The target is an ABM domain-containing protein from Pseudomonas furukawaii, possibly a single domain of the full protein.

Target sequence: MARFRVRAEYLEELLLLLAELAERSRQEPGCLEYGYYQSVDDPLAFSSFESWRTPADEVAHWQATHVRQALVRVAPMLHAAPEIVRAARIA

The binder is a nanobody, numbered straight along its chain rather than by an antibody scheme.

Starting sequence: EVQLVESGGGLVQAGGSLRLSCVASGITLASSANAWYRQPPGNERDWVATIVGDYTQEADSVKGRFTVSRDNAKNTLYLQMNSLEPEDTATYYCWDFFHSIWGQGTLVTVSS

A model of the two together, with the target as the first chain:
């Protein structure tokens, strides 16, 4: 799960990038859920939610070319470093 | 213990060069996304450069002057800074995305 805030001039470009990234990521082996969510209170604020069958599937995701390319392309679009949280489901 | 430790900062004259290093322990940089940020005196941290695998991107303000790289055998992130300007004066931090950790920073002062 990640939280990030986009620079206003990059909003449209970010939306296109996130849509493509989510589509490609949902096709990965072991991807159970993958989505990006725009804050209803701040249109420049976003969160991701991702769920993977195993920790190894998540590791493979982060090694995938489409993910690595997206991460480097998004870097100039953000105000600050994104926050990332890893969690296990308990309920 | 997971740590990032920056080094290589110092005082340098405008037009000079420095190479910053960020040594990681307890994590493997090659399996993550890594970046350099800088905090000018009295200002917020600003993005400088990012490396993910073999892909790199530098901020427009430093493009052509700064180059990010990583030595996986040494588990070390680098920032090569050339043609330094007084506006580059800042504390430089390395950052690891997947573990959400920062180094303690290394001060770079560029005198005119």

The site spans a helical stretch of the target from Glu58 to Pro76, the loop from His79 to Pro82, and the strand and loop that follow, up to Arg86. All structures and effects here come from computation, and none has been measured. Each variant is built on the working design, the best so far, and compared with it.

Problem: How should the S100M variant rank against the working design?

Solution: Far below it in predicted binding. Ser100, in the binder's CDR3, hydrogen-bonds to the backbone of target Ile84. With methionine, no reliable complex emerges, perhaps because the longer side chain has no hydroxyl to offer.

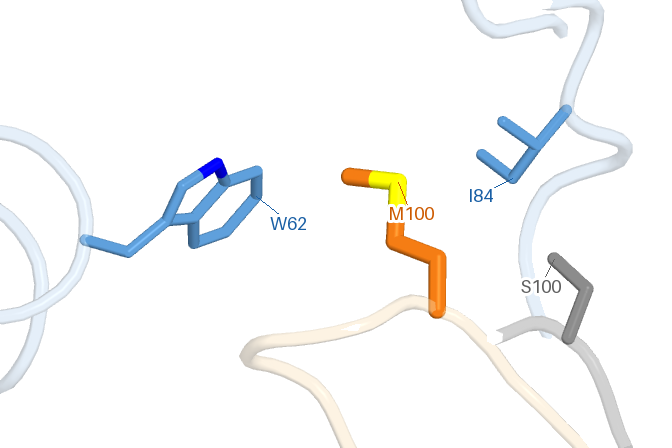
S100M beside target Trp62 and Ile84, with the old side chain gray, the new one orange and target residues blue. Here and below, any dashes link polar atoms that lie close in one sampled model; the text follows the consensus of the predictions, so the two can differ.

Problem: Is T50Y an improvement or a regression?

Solution: A large predicted regression. Thr50, in CDR2, rests against target Val72 and Ala75. Tyrosine meets target Leu71 instead, and binder Tyr55 loses touch with Val72. The ring seems too bulky for this spot.

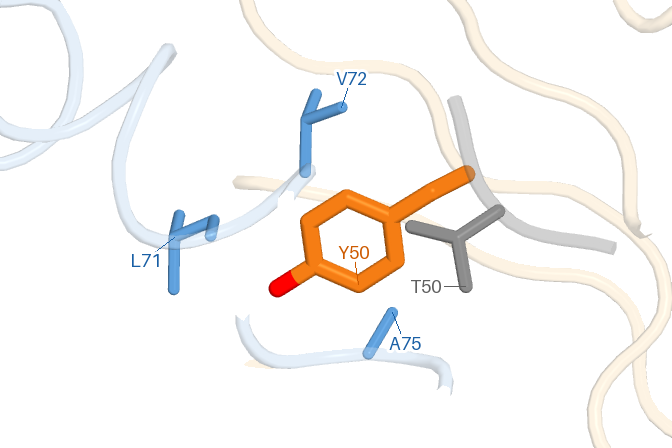
T50Y with target Leu71, Val72 and Ala75.

Problem: Does V52W strengthen, weaken or preserve binding?

Solution: It weakens it sharply, by this estimate. Val52, in CDR2, nestles against target Arg68, Leu71 and Val72. Tryptophan yields no trustworthy pose, suggesting too little room against the helix.

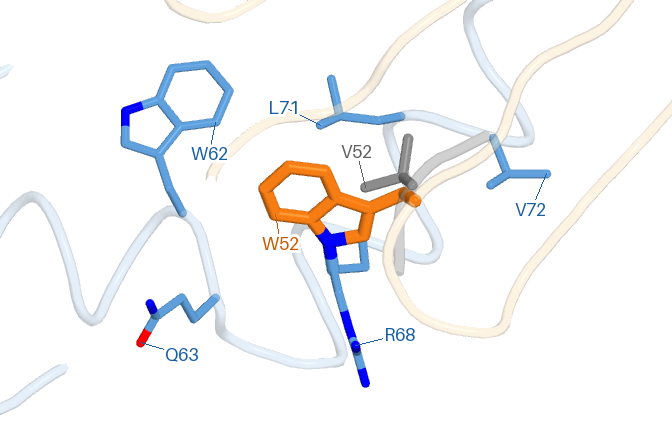
V52W with target Trp62, Gln63, Arg68, Leu71 and Val72.

Problem: Does F98I leave binding intact?

Solution: No, predicted binding falls steeply. Phe98, in CDR3, lies against target Trp62 and Arg86. Isoleucine keeps Trp62 and the backbone hydrogen bond to Arg86 but no longer packs with that arginine. Binder Tyr55, Trp95 and Phe97 also shed contacts, so the shorter, branched side chain may unsettle the wider fit.

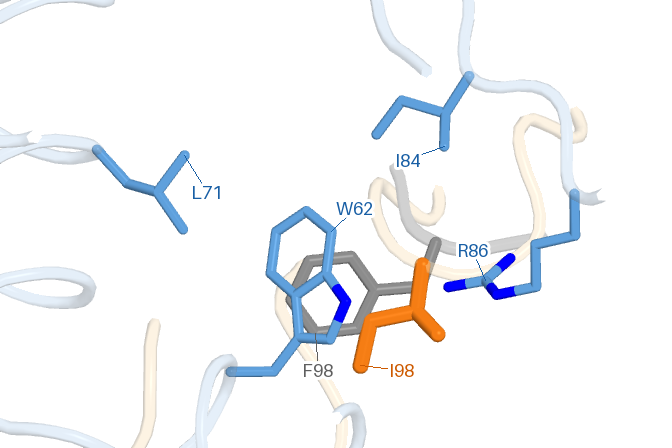
F98I with target Trp62, Leu71, Ile84 and Arg86.

Problem: Where does a variant with G53Y and F98M rank?

Solution: Far below the working design, as modelled. Gly53, in CDR2, only grazes target Arg68, whereas tyrosine leans on it. Met98 keeps target Trp62 but loses both the packing and the hydrogen bond with Arg86. Either swap could be responsible.

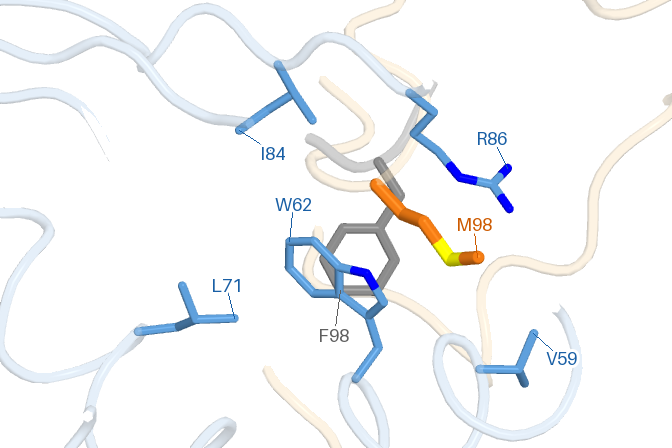
F98M with target Val59, Trp62, Leu71, Ile84 and Arg86.

Problem: Is T50L a step forward or back?

Solution: A long step back in predicted binding. Leucine adds target Leu71 to threonine's partners, Val72 and Ala75, and binder Phe98 gains target Val59. But binder Val52 loses Leu71 and Val72, and binder Trp95 loses target Pro82. A larger residue here appears to displace its neighbours.

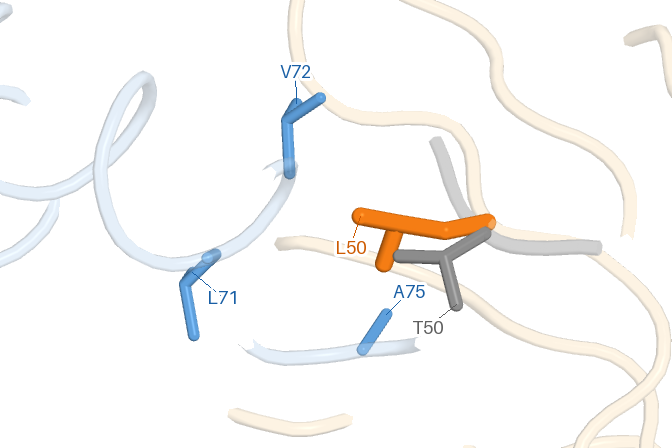
T50L with target Leu71, Val72 and Ala75.

Problem: Do S31T and Y55K together strengthen, weaken or preserve binding?

Solution: They are expected to weaken it greatly. In CDR1, Thr31 retains serine's backbone hydrogen bond to target Gln63. In CDR2, Tyr55 covers target Arg68, Gln69 and Val72 and hydrogen-bonds to Gln69, while lysine merely brushes Val72. Losing the ring is the likelier cause, though neither swap is tested alone.

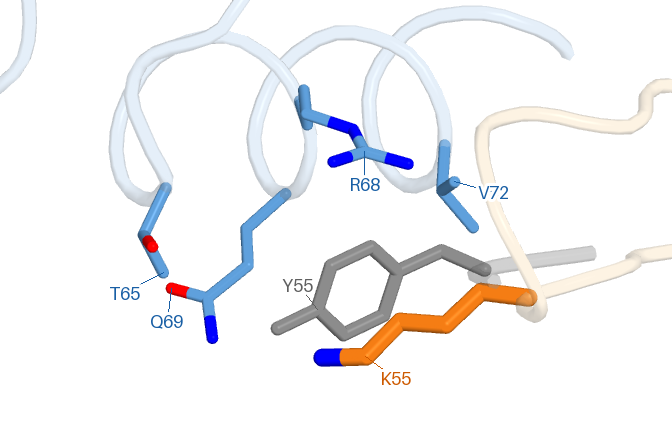
Y55K with target Thr65, Arg68, Gln69 and Val72.

Problem: Does binding survive S100I?

Solution: It is predicted to suffer badly, and no dependable pose is found. Like methionine, isoleucine has no side-chain group to replace serine's hydrogen bond to the backbone of target Ile84.

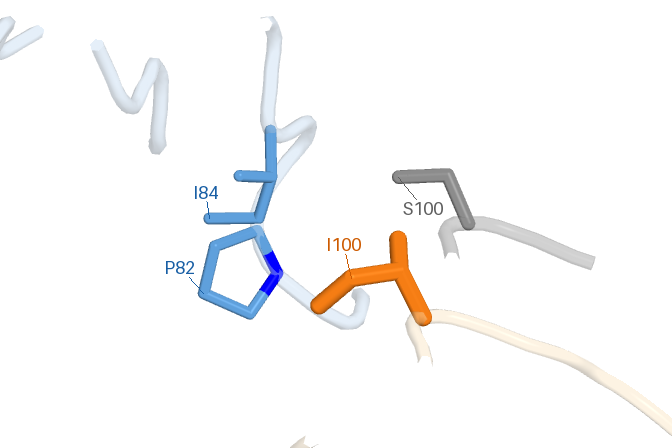
S100I with target Pro82 and Ile84.

Problem: How does a variant with G53Q and S100Y compare with the working design?

Solution: Its predicted binding is far poorer. Both swaps enlarge small residues, one near target Arg68 and one bonded to target Ile84. The complex is too uncertain to apportion the effect.

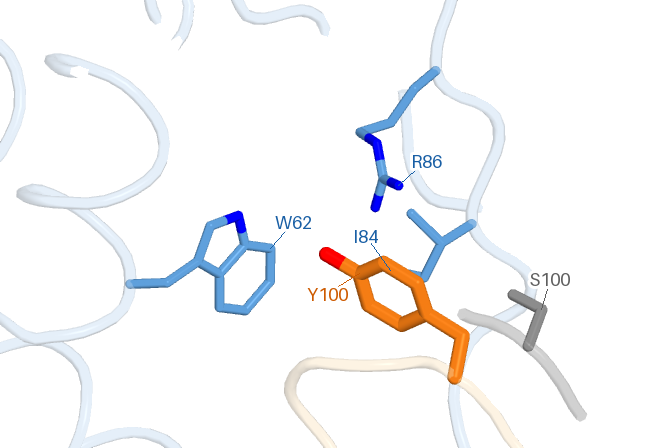
S100Y with target Trp62, Ile84 and Arg86.

Problem: Is G53N an improvement or a regression?

Solution: A severe computed regression, with no credible pose. Glycine hardly reaches target Arg68, so its contacts explain little. The CDR2 loop may need glycine's compactness or backbone freedom.

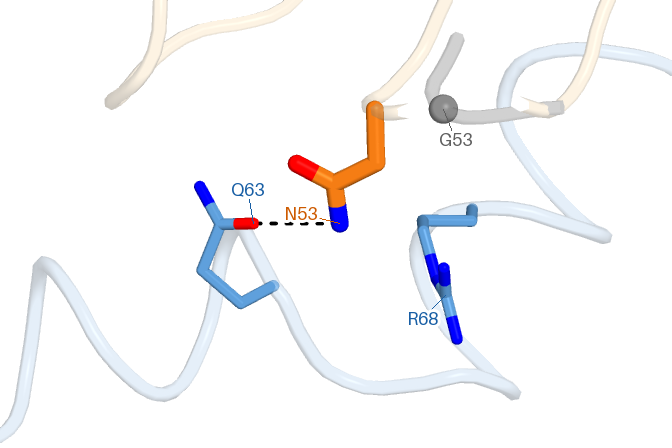
G53N with target Gln63 and Arg68.

Problem: Do Q57N and F98R together strengthen, weaken or preserve binding?

Solution: They strengthen it, by this estimate. In CDR2, Gln57 touches target Pro76, while the shorter asparagine settles against target Val72 and hydrogen-bonds to its backbone. Arg98 keeps target Trp62 and forms a salt bridge with target Glu58, despite the like charge of target Arg86 nearby. Binder Tyr37 loses its hydrogen bond to target Ala81, and binder Val52 parts from target Leu71. The new polar links plausibly outweigh these losses, but neither swap can be credited alone. Both enter the working design.

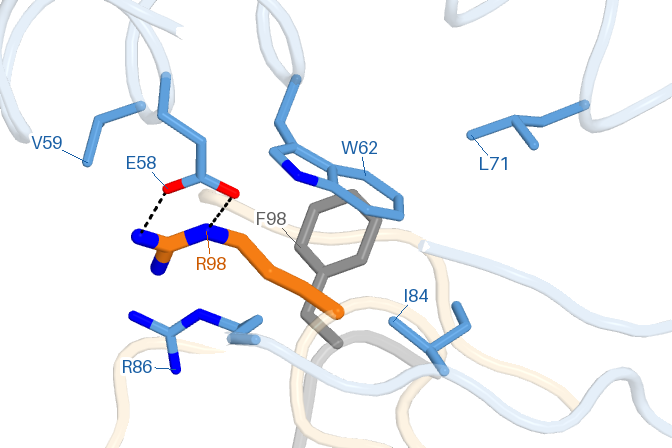
F98R with target Glu58, Val59, Trp62, Leu71, Ile84 and Arg86.

Problem: Does V52F leave binding intact?

Solution: No, predicted binding declines. Val52 now touches target Arg68 and Val72. Phenylalanine keeps Arg68 and reaches target Trp62, Val67 and Leu71, but gives up Val72. Touching more of the target does not help, possibly because the ring crowds the helix.

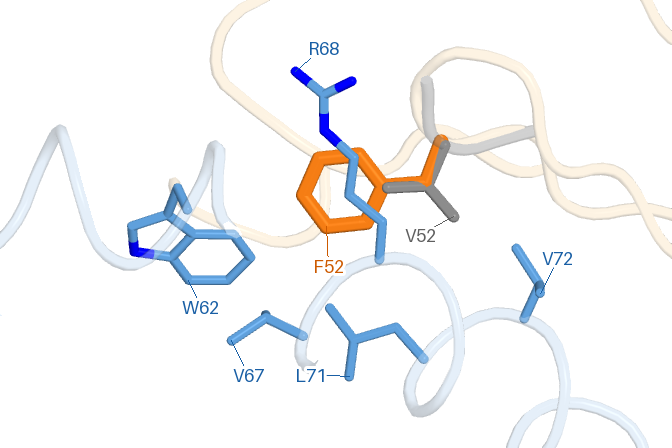
V52F with target Trp62, Val67, Arg68, Leu71 and Val72.

Problem: How should A30V rank?

Solution: About level with the working design in predicted binding. Ala30, in CDR1, now only skims target Arg68. The valine variant makes a backbone hydrogen bond to it, which needs no particular side chain and brings no clear gain. Alanine stays.

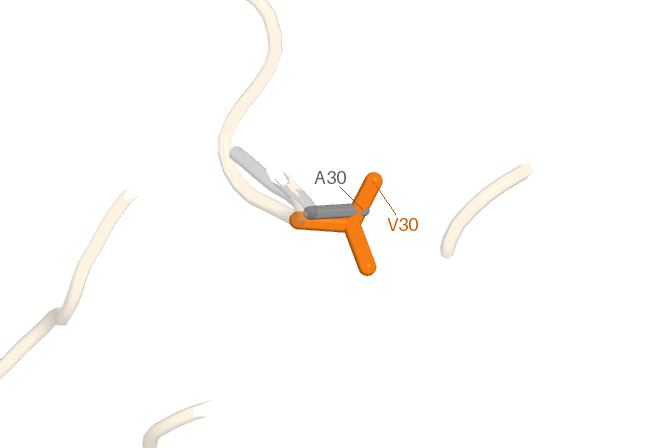
A30V, with no target residue near enough to be drawn.

Problem: Is S31L a step forward or back?

Solution: A predicted step forward. In the working design, Ser31 makes only glancing contact with target Trp62 and Gln63. Leucine reaches target Val59, and its backbone hydrogen-bonds to Gln63. Pairing nonpolar side chains probably helps anchor CDR1, and Leu31 joins the working design.

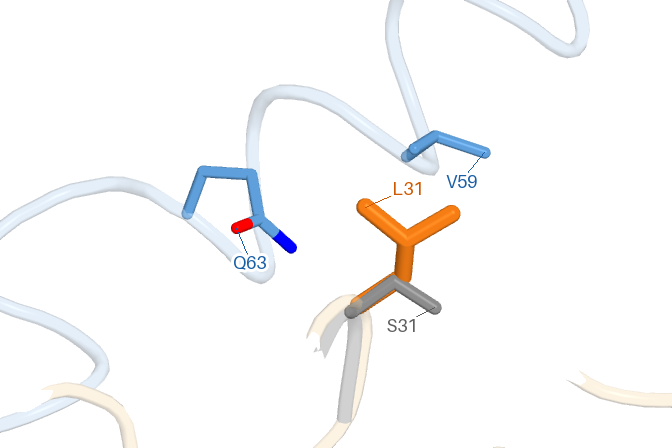
S31L with target Val59 and Gln63.

Problem: Does V52L strengthen, weaken or preserve binding?

Solution: It is predicted to weaken it drastically. Valine's fit against target Arg68 and Val72 gives way to an unreliable pose. Even one more carbon seems unwelcome, although size alone cannot explain why phenylalanine does less harm.

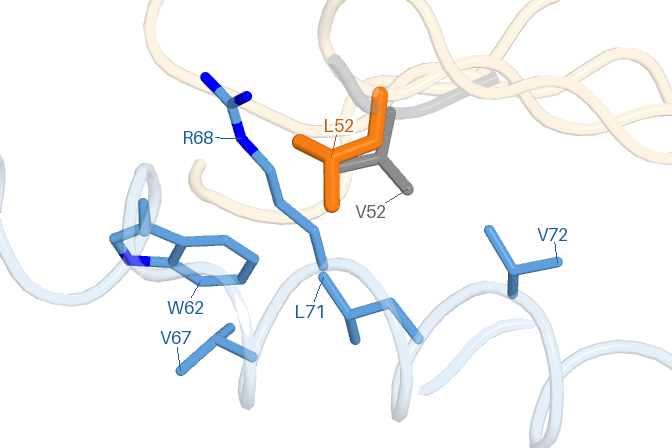
V52L with target Trp62, Val67, Arg68, Leu71 and Val72.

Problem: Does G53R leave binding intact?

Solution: No, modelled binding drops heavily. Arginine presses against target Arg68, bringing positive charges together. New contacts appear, including a salt bridge from binder Asp54 to Arg68, but binder Val52 loses target Val72 and binder Tyr55 loses its hydrogen bond to target Gln69. Repulsion may contribute, yet neutral asparagine also fares badly, which points to a need for glycine itself.

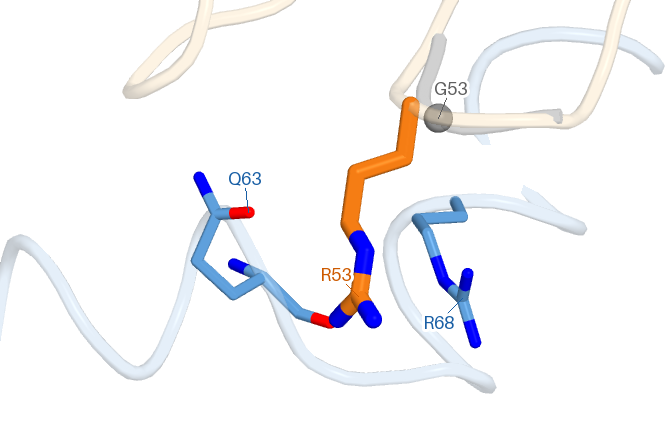
G53R with target Gln63 and Arg68.

Problem: Where does V52A rank?

Solution: Above the working design in predicted binding. Alanine keeps target Arg68 and releases target Val72, which binder Thr50 picks up. Binder Tyr55 gains target Thr65, and binder Tyr37 recovers its hydrogen bond to the backbone of target Ala81. The smaller side chain seems to let its neighbours seat better, and Ala52 is carried forward.

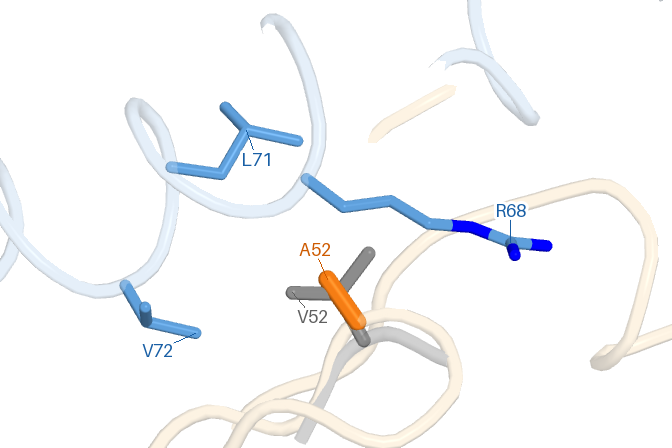
V52A with target Arg68, Leu71 and Val72.

Problem: Is S100V an improvement or a regression?

Solution: A predicted regression. Valine still touches target Ile84 but lacks serine's hydrogen bond to its backbone. Binder Phe97 loses target Pro82 and Ile84, and binder Tyr37's hydrogen bond goes too. Nonpolar contact appears a poor substitute for the hydroxyl.

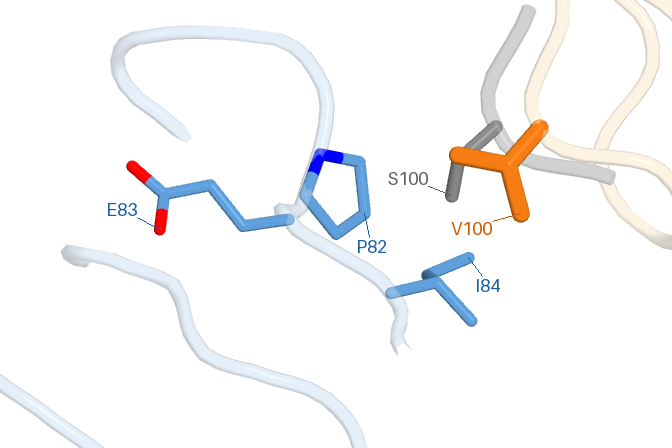
S100V with target Pro82, Glu83 and Ile84.

Problem: Does F97L strengthen, weaken or preserve binding?

Solution: It roughly preserves it, by this estimate. Leucine at this CDR3 position meets the same target residues as phenylalanine: Trp62, Leu71, Pro82 and Ile84. Hydrogen bonds from binder Tyr37 and Arg98 drop out at little apparent cost. The patch seems to want hydrophobic bulk, aromatic or not. Phe97 stays.

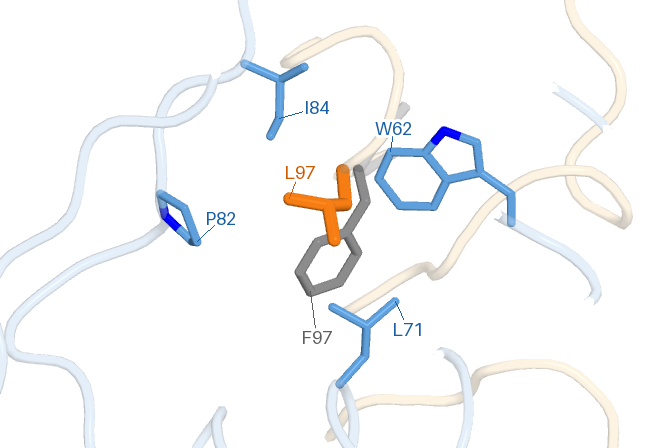
F97L with target Trp62, Leu71, Pro82 and Ile84.

The best design overall carries S31L, V52A, Q57N and F98R. Its predicted binding is far better than the start's, and its interface is modelled with confidence.

Final sequence: EVQLVESGGGLVQAGGSLRLSCVASGITLALSANAWYRQPPGNERDWVATIAGDYTNEADSVKGRFTVSRDNAKNTLYLQMNSLEPEDTATYYCWDFRHSIWGQGTLVTVSS

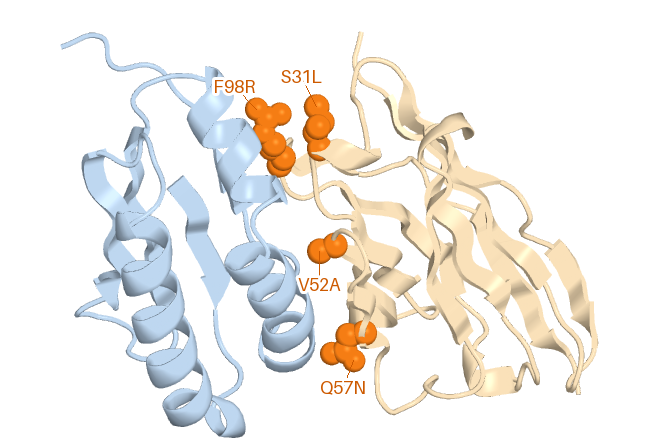
The final complex, with the target pale blue, the binder pale orange and the side chains that differ from the start as orange spheres.

Against the target's helical face, the predictions favor a compact CDR2: threonine at 50, alanine at 52 and glycine at 53, with Tyr55 spread across target Thr65, Arg68, Gln69 and Val72. In CDR1, they favor nonpolar Leu31 against target Val59.

In CDR3, they favor a sizeable hydrophobe at 97 and serine at 100, bonded to the backbone of target Ile84. Arg98, facing target Glu58, and Asn57, bonded to target Val72, are supported as a pair. The binder's framework residues Tyr37, Trp47 and Trp102, along with Trp95 in CDR3, cover target Ala75, Pro76, Ala81 and Pro82, though no variant tests them.

The predictions argue against added bulk at binder positions 50, 52 and 53, against nonpolar replacements for Ser100, and against isoleucine at 98. On this surface, a side chain that leaves its neighbours well seated tends to do better than one that simply touches more.